# Nanobody design against an HTH arsR-type domain-containing protein from Candidatus Bathyarchaeota

Target sequence: MRKVRNVKTGLKARTKILFALEKESYNALFLSNISSLSYSVVLYHLNLLKKENIVKRGRKRPYYWLLTGIGQKKLIP

Starting nanobody (VHH), numbered sequentially along the chain: QVQLQESGGGLVQPGGSLRLSCAASGRPVSESVISWFRQAPGKEREFVAVAFWSRGEVFYADSVQGRFTVSRDDAKNTVYLQMNSLKPEDTAVYYCAIYVGRGGEGPKTYWGQGTQVTVSA

Backbone model:
Amino acid sequence: MRKVRNVKTGLKARTKILFALEKESYNALFLSNISSLSYSVVLYHLNLLKKENIVKRGRKRPYYWLLTGIGQKKLIP
Amino acid sequence: QVQLQESGGGLVQPGGSLRLSCAASGRPVSESVISWFRQAPGKEREFVAVAFWSRGEVFYADSVQGRFTVSRDDAKNTVYLQMNSLKPEDTAVYYCAIYVGRGGEGPKTYWGQGTQVTVSA
Repeated sequence: MRKVRNVKTGLKARTKILFALEKESYNALFLSNISSLSYSVVLYHLNLLKKENIVKRGRKRPYYWLLTGIGQKKLIP
Repeated sequence: QVQLQESGGGLVQPGGSLRLSCAASGRPVSESVISWFRQAPGKEREFVAVAFWSRGEVFYADSVQGRFTVSRDDAKNTVYLQMNSLKPEDTAVYYCAIYVGRGGEGPKTYWGQGTQVTVSA
């Protein structure tokens, strides 16, 4: 019960972030606003997605996040 | 510049329905991430819905799931919030927002002025 709820919440969070990044890049604060998730939750998921090579962060300020080629393939139905 | 104007608010009895409109200019709504928020007096602004048109997905707050529906009319460049089975706790000023990502103008959130919805017996 506990783990199932947490997994569903994480999947919704990841899905919102990925859908937001589909066509445009955003910094973490704007992703927080778009997803209605806290800044720390957004960063947590972005870093997990980065470890999976699904997203990457720009090297210079402002730090924009964007989908990689792998990330774009995961959004294709 | 993106400009947004909400309309369609009003006074309605519990169980009634309203359709809010968010008319946009300066950017196609179909190419935008669009959300609805609401703010009741003395409370923080509350998320209502966010639409990701390219995926055909809308995420709703739990409190409105199954009662509210987001749609759009591309010819009028307008987003709608259909609100059914309204309850007194839905009383708030409703805002739409468009999120524009990295581009010539940089990332920016555009807000409308809001439209009042009042649900009372």

All structures and outcomes here are computed predictions, and none has been measured in an assay.

## 1. G101S

The G101S swap in CDR3 is expected to reduce affinity relative to the starting nanobody, which is the first parent sequence. In the parent, the backbone of Gly101 forms a hydrogen bond with Glu24 in a target loop. With serine there, the binder has no reliably predicted position on the target.

Serine has the same backbone bonding groups, but it takes up more room and allows fewer backbone angles. The loop may need the small size or flexibility of glycine to approach the target here. Gly101 stays.

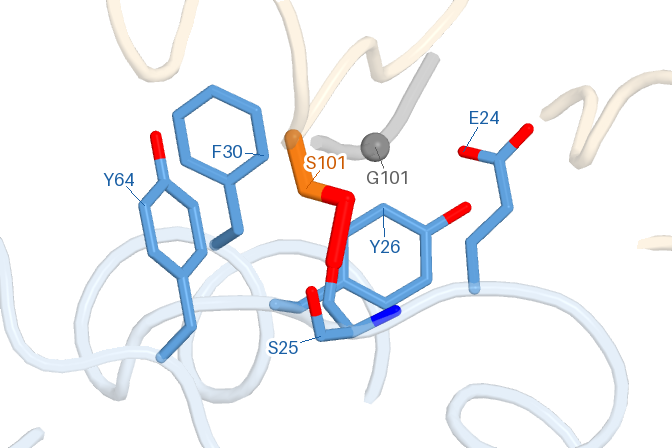
G101S near target Glu24, Ser25 and Tyr26, with the old side chain in gray, the new one in orange and target residues in blue. Only one of the repeated predictions is pictured each time, with dashes for its possible hydrogen bonds; the text goes by what most predictions agree on, which may be fewer bonds.

## 2. Y99F

Y99F, also in CDR3, is expected to leave affinity essentially unchanged. The binder's Tyr99 rests against Asn33 and Ile34 on a target helix, and phenylalanine keeps both contacts. The two side chains differ only by a hydroxyl group, so the aromatic ring probably does the useful work. With nothing gained, the parent sequence keeps Tyr99.

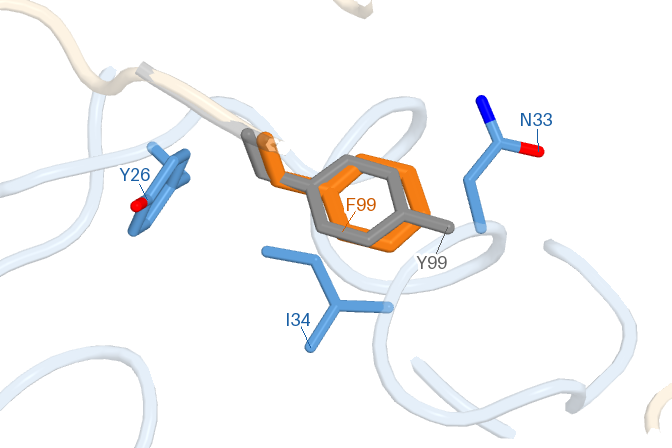
Y99F beside target Tyr26, Asn33 and Ile34.

## 3. F52G + Y99Q + T109L

Combining F52G in CDR2 with Y99Q and T109L in CDR3 is expected to reduce affinity. In the parent, Phe52 lies against the target's Lys16, Phe19, Ala20 and Ile34, Tyr99 meets Asn33 and Ile34, and Thr109 only grazes Phe30. The variant's binding mode is too uncertain for new contacts to be assigned.

Glycine removes one aromatic ring and glutamine replaces another with a polar amide, which plausibly costs much of the nonpolar packing. The effect cannot be divided among the three swaps, and none is kept.

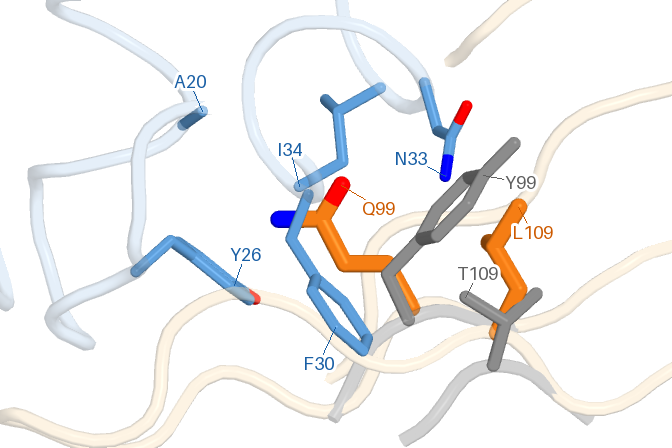
Y99Q and T109L laid onto the parent's pose, with target Ala20, Phe30, Asn33 and Ile34 among the residues drawn.

## 4. F52L

A reduction in affinity is expected from F52L alone. The binder's Phe52 spans a largely nonpolar patch formed by target Phe19, Ala20, Ile34 and the side chain of Lys16. Once leucine replaces it, the prediction no longer settles on a dependable complex.

Leucine is hydrophobic too, but it is smaller and branched where phenylalanine is broad and flat. This suggests that the patch needs the reach and shape of the ring as well as its nonpolar character. Phe52 is retained.

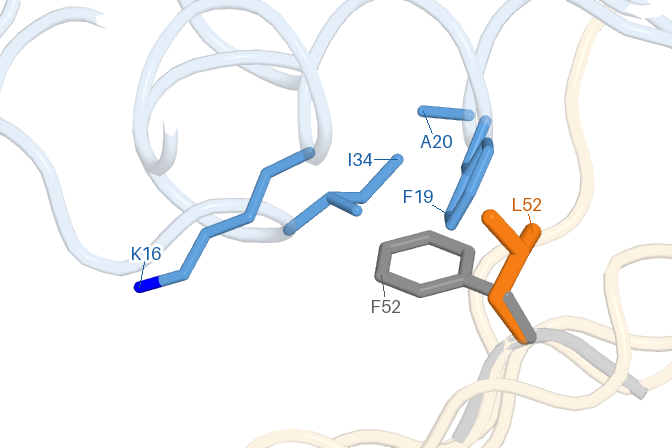
F52L laid onto the parent's pose, facing target Lys16, Phe19, Ala20 and Ile34.

## 5. E57R

Reversing a charge in CDR2 with E57R is expected to enhance affinity. The binder's Glu57 lies against Phe19 on a target helix, and Arg57 has the same partner, so the contacts alone do not explain the gain.

One possibility is that arginine suits an aromatic neighbor better. Its long chain offers more packing surface, and its flat, positive guanidinium group can interact favorably with the face of a ring, which a carboxylate does poorly. This variant becomes the parent sequence.

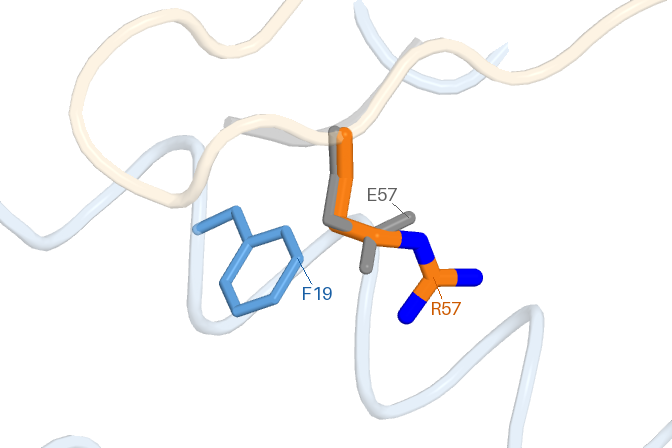
E57R next to target Phe19.

## 6. V100T

The CDR3 swap V100T is expected to reduce affinity. The binder's Val100 makes only glancing contact with target Glu24 and Tyr26, and threonine keeps just the light touch on Tyr26.

The two residues are nearly the same shape, with a hydroxyl in threonine replacing a methyl in valine. So marginal a change in contacts offers no clear reason for the result. The parent sequence keeps Val100 at this stage.

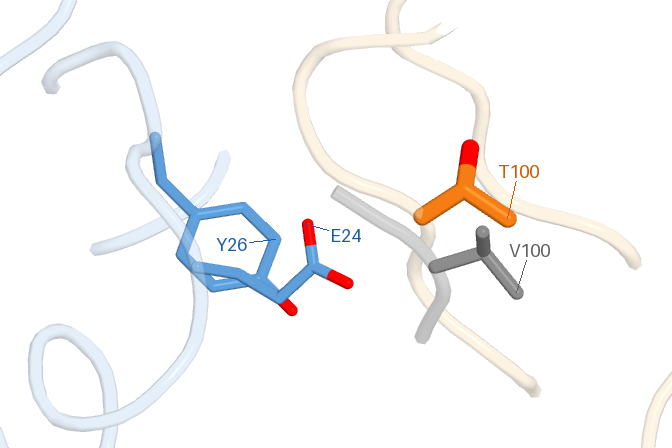
V100T near target Glu24 and Tyr26.

## 7. R55L

With R55L in CDR2, affinity is expected to fall sharply. In the current parent, Arg55 lies against target Phe19 and Leu75, forms a salt bridge with Glu22 and donates a hydrogen bond to the Leu75 backbone. The leucine variant cannot be placed on the target with confidence.

Leucine can supply nonpolar packing but neither polar interaction. This particular parent may depend on those interactions to hold its position, though the uncertain structure leaves that unconfirmed. The swap is not taken up here.

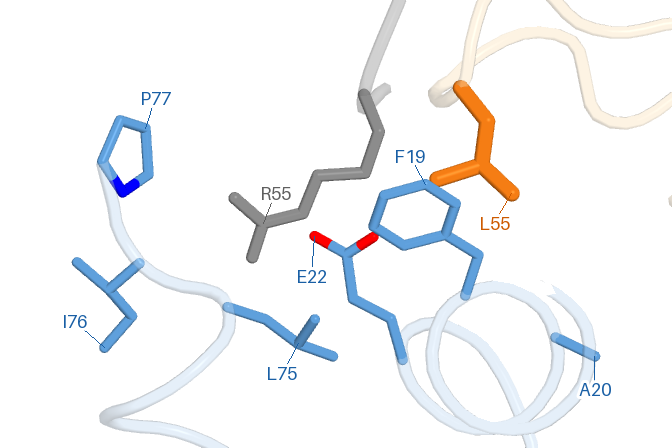
R55L with nearby target residues, including Phe19, Glu22 and Leu75.

## 8. V33I + W53L + V100T

Together, V33I in CDR1, W53L in CDR2 and V100T in CDR3 are expected to enhance affinity. The binder's Val33 only brushes target Ile34, whereas Ile33 sits against both Ala20 and Ile34. Neither tryptophan nor leucine at position 53 has a consistent target contact. Thr100 remains peripheral, lightly touching Tyr26 and Phe30 where valine touched Glu24 and Tyr26.

The surrounding interface adjusts as well. The binder's Tyr99 gains packing against target Phe30, while the hydrogen bond from Ser54 to target Glu22 and the backbone bond from Arg102 to target Ser25 are lost.

Isoleucine's extra carbon plausibly fills space beside the patch that Phe52 covers. No variant isolates V33I or W53L, however, and V100T was unfavorable alone, so the gain belongs to the combination. All three swaps enter the parent sequence.

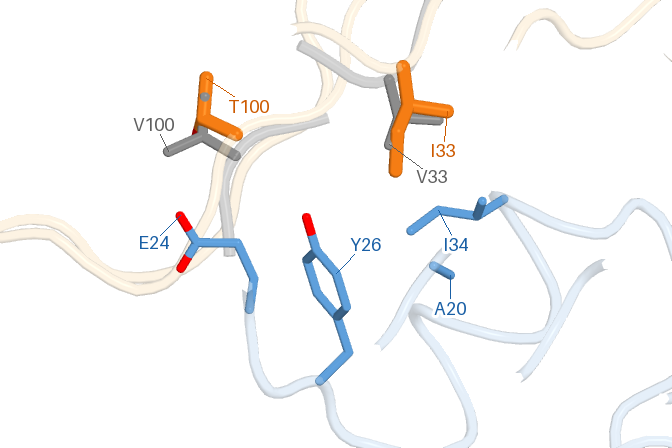
V33I and V100T with target Ala20, Glu24, Tyr26 and Ile34.

## 9. R55L

Applied to the updated parent sequence, R55L is expected to enhance affinity. Here Arg55 lies against target Phe19, Glu22 and Leu75, again with the salt bridge to Glu22 and the hydrogen bond to the Leu75 backbone. Leu55 gives up the salt bridge and all contact with Leu75 but still packs against Phe19 and Glu22. The neighboring Ser54 regains its hydrogen bond to Glu22.

The same swap was strongly unfavorable in variant 7, and the two parents differ only by V33I + W53L + V100T. Those swaps may secure the binder well enough that it no longer needs arginine's polar links, letting leucine cover Phe19 while Ser54 satisfies Glu22. A swap's value can therefore depend on the rest of the sequence. Leu55 is carried forward.

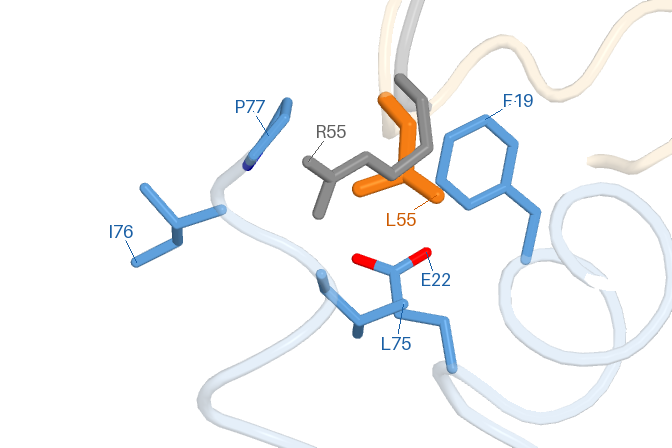
R55L in the updated parent, near target Phe19, Glu22 and Leu75.

## 10. R57M

R57M is expected to reduce affinity greatly. The binder's Arg57 rests on target Phe19, and with methionine in its place no trustworthy arrangement of the two proteins emerges.

Methionine is long and flexible but has neither a charge nor a guanidinium group. Since arginine also outperforms glutamate at this position, its positive, planar tip probably contributes something that a simple nonpolar chain cannot. Arg57 remains.

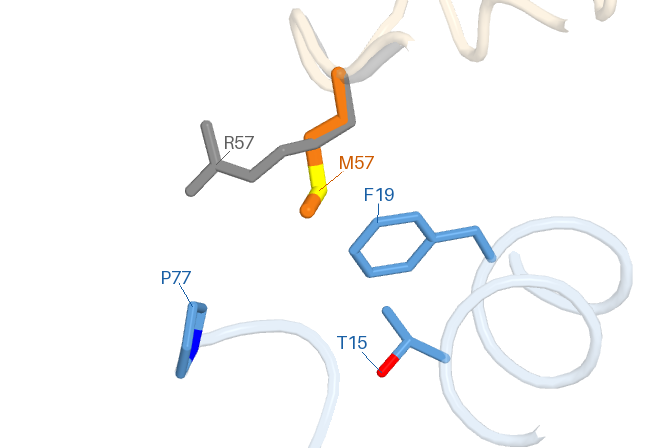
R57M laid onto the parent's pose, with target Thr15, Phe19 and Pro77.

## 11. I33F

A large loss of affinity is expected for I33F in CDR1. The binder's Ile33 fits against target Ala20 and Ile34, while the phenylalanine variant lacks a well-defined bound position.

The binder's Phe52 already contacts both of those target residues, so space is probably limited. A rigid ring at position 33 may crowd the site instead of filling it. The parent sequence keeps Ile33.

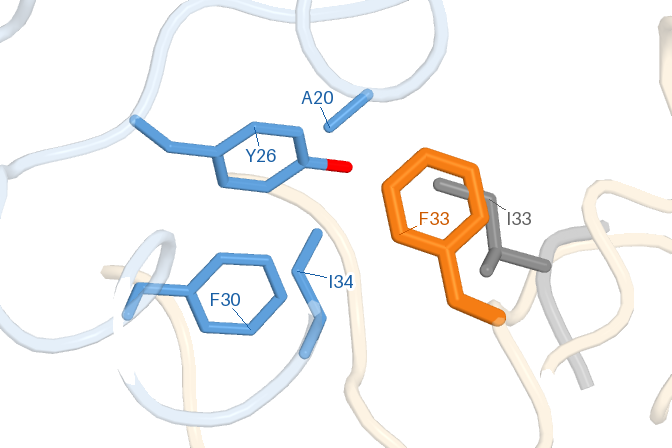
I33F among target Ala20, Tyr26, Phe30 and Ile34.

## 12. K108E

The CDR3 charge reversal K108E is expected to reduce affinity substantially. The binder's Lys108 only skims target Phe30, and Glu108 has no persistent target contact. The whole binder shifts, and both Ile33 and Phe52 lose their packing against target Ile34.

The faint original contact does not account for so large an effect. The charge change may alter how CDR3 sits, with consequences for the hydrophobic center of the interface. Lys108 is kept.

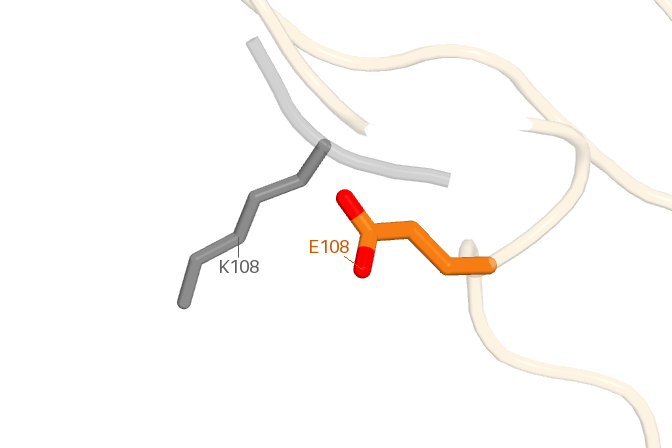
K108E with the parent binder laid onto the new pose, where no target residue is close enough to be drawn.

## 13. F59W

Enlarging a CDR2 ring with F59W is expected to cause a steep drop in affinity. The binder's Phe59 lies along a target helix, touching Lys12, Thr15, Lys16 and Phe19. With tryptophan, the placement of the binder becomes unreliable.

Residues spaced this way share one face of a helix, and the nonpolar stretches of the lysines can flank a phenyl ring. Tryptophan's larger double ring probably does not fit that surface. Phe59 stays.

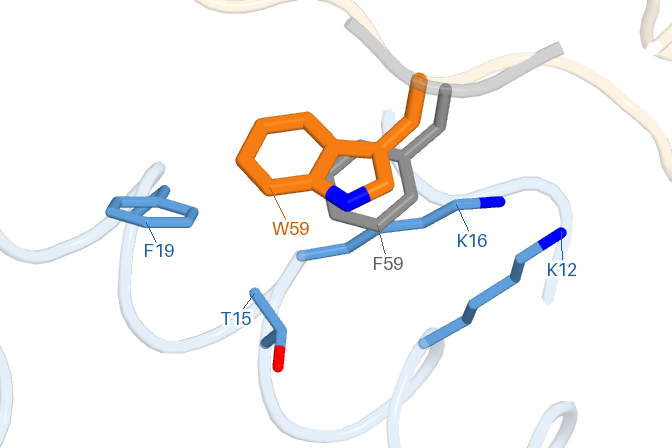
F59W against target Lys12, Thr15, Lys16 and Phe19.

## 14. I33S + F52V + T109Y

The variant carrying I33S in CDR1, F52V in CDR2 and T109Y in CDR3 is expected to have much lower affinity. In the parent, Ile33 and Phe52 share target Ala20 and Ile34, Phe52 also reaches Lys16 and Phe19, and Thr109 sits at the fringe of Phe30. No convincing complex is predicted after the swaps.

Serine and valine both shrink side chains over the same nonpolar patch, a likely cost that agrees with the F52L result. The part played by Tyr109 cannot be separated out. The parent sequence is unchanged.

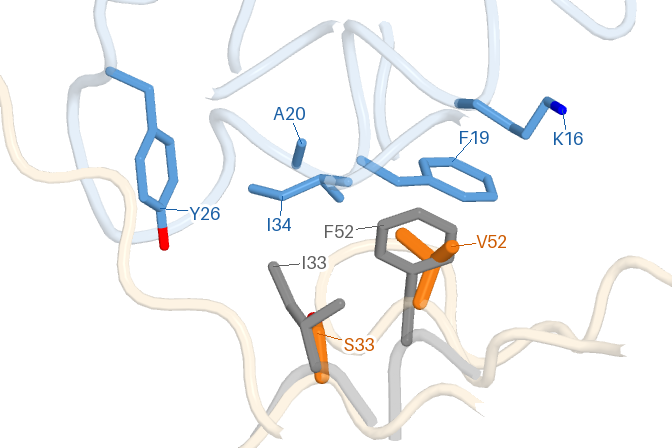
F52V and I33S laid onto the parent's pose, with target Lys16, Phe19, Ala20 and Ile34 among the residues drawn.

## 15. I33L

I33L is expected to reduce affinity severely. The parent's Ile33 nestles against target Ala20 and Ile34, but the leucine variant yields only an uncertain binding mode.

The two residues are isomers of equal size, with isoleucine branching closer to the backbone. Along with I33F, this suggests that position 33 is selective for shape, perhaps favoring the early branch that isoleucine shares with the original valine. Ile33 is retained.

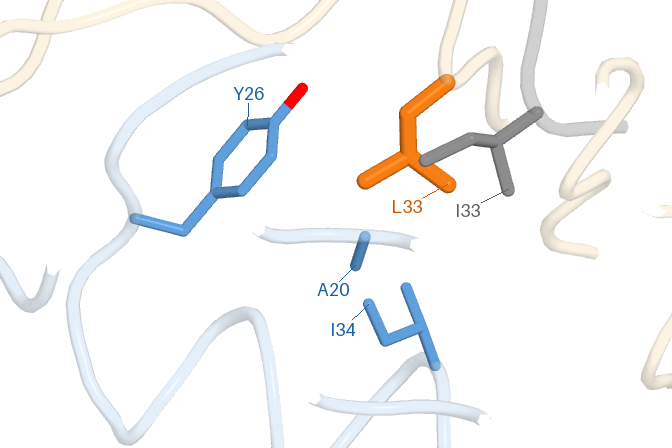
I33L beside target Ala20, Tyr26 and Ile34.

## 16. L55R + Y99H + G104Y

Joining L55R in CDR2 with Y99H and G104Y in CDR3 is expected to reduce affinity by a wide margin. Like Leu55, the restored Arg55 packs against target Phe19 and Glu22, and it adds contact with Lys23 and a salt bridge to Glu22. The smaller, more polar His99 keeps the contact Tyr99 makes with target Phe30 but loses Ile34. Position 104 has no stable target contact as either glycine or tyrosine.

Undoing the favorable R55L swap and losing packing on Ile34 could both contribute, as could stiffening the loop by replacing a glycine. Their shares are unknown, but the salt bridge does not rescue the variant. None of these swaps is kept.

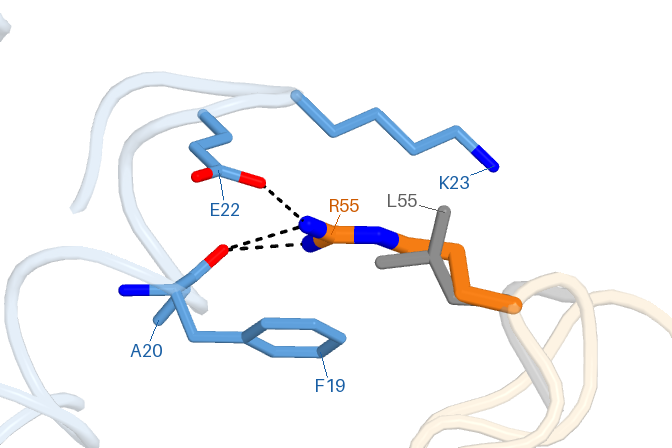
L55R with the parent binder laid onto the new pose, near target Phe19, Ala20, Glu22 and Lys23.

## The best design and what the target wants

The best design is variant 9, which carries V33I + W53L + R55L + E57R + V100T. It has a confidently predicted interface and is expected to have much higher affinity than the starting nanobody.

Final sequence: QVQLQESGGGLVQPGGSLRLSCAASGRPVSESIISWFRQAPGKEREFVAVAFLSLGRVFYADSVQGRFTVSRDDAKNTVYLQMNSLKPEDTAVYYCAIYTGRGGEGPKTYWGQGTQVTVSA

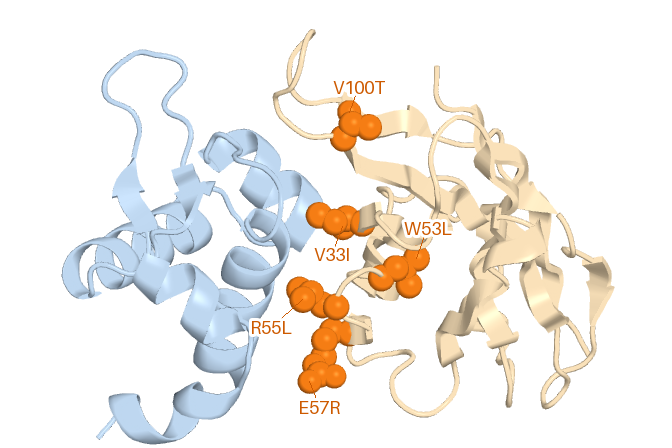
The final complex, with the target in pale blue, the binder in pale orange and side chains that differ from the start as orange spheres.

The predictions favor closely fitted nonpolar packing on the target's helices. Target Phe19 is surrounded by the binder's Phe52, Leu55, Arg57 and Phe59, while target Ile34 is shared by Ile33, Phe52 and Tyr99. The preferred side chains are phenylalanine at 52 and 59, isoleucine at 33 and arginine at 57. Position 99 suits an aromatic ring, with tyrosine and phenylalanine equivalent in the starting sequence. Leucine at 55, beside the hydrogen bond from Ser54 to target Glu22, is favored only once V33I + W53L + V100T is present.

Around this center, the binder's framework Phe47 meets target Ser36, Arg102 rests on Tyr64, and Pro107 lies against Tyr26, Phe30 and Tyr64. These binder positions were not varied, so their preferences are unknown.

The predictions argue against shrinking Phe52, enlarging Phe59, putting leucine or phenylalanine at 33, or trading Arg57 for methionine. They also disfavor serine in place of Gly101 and glutamate in place of Lys108. Throughout, they reward side-chain shape and fit with the surrounding sequence more consistently than added bulk or an extra salt bridge.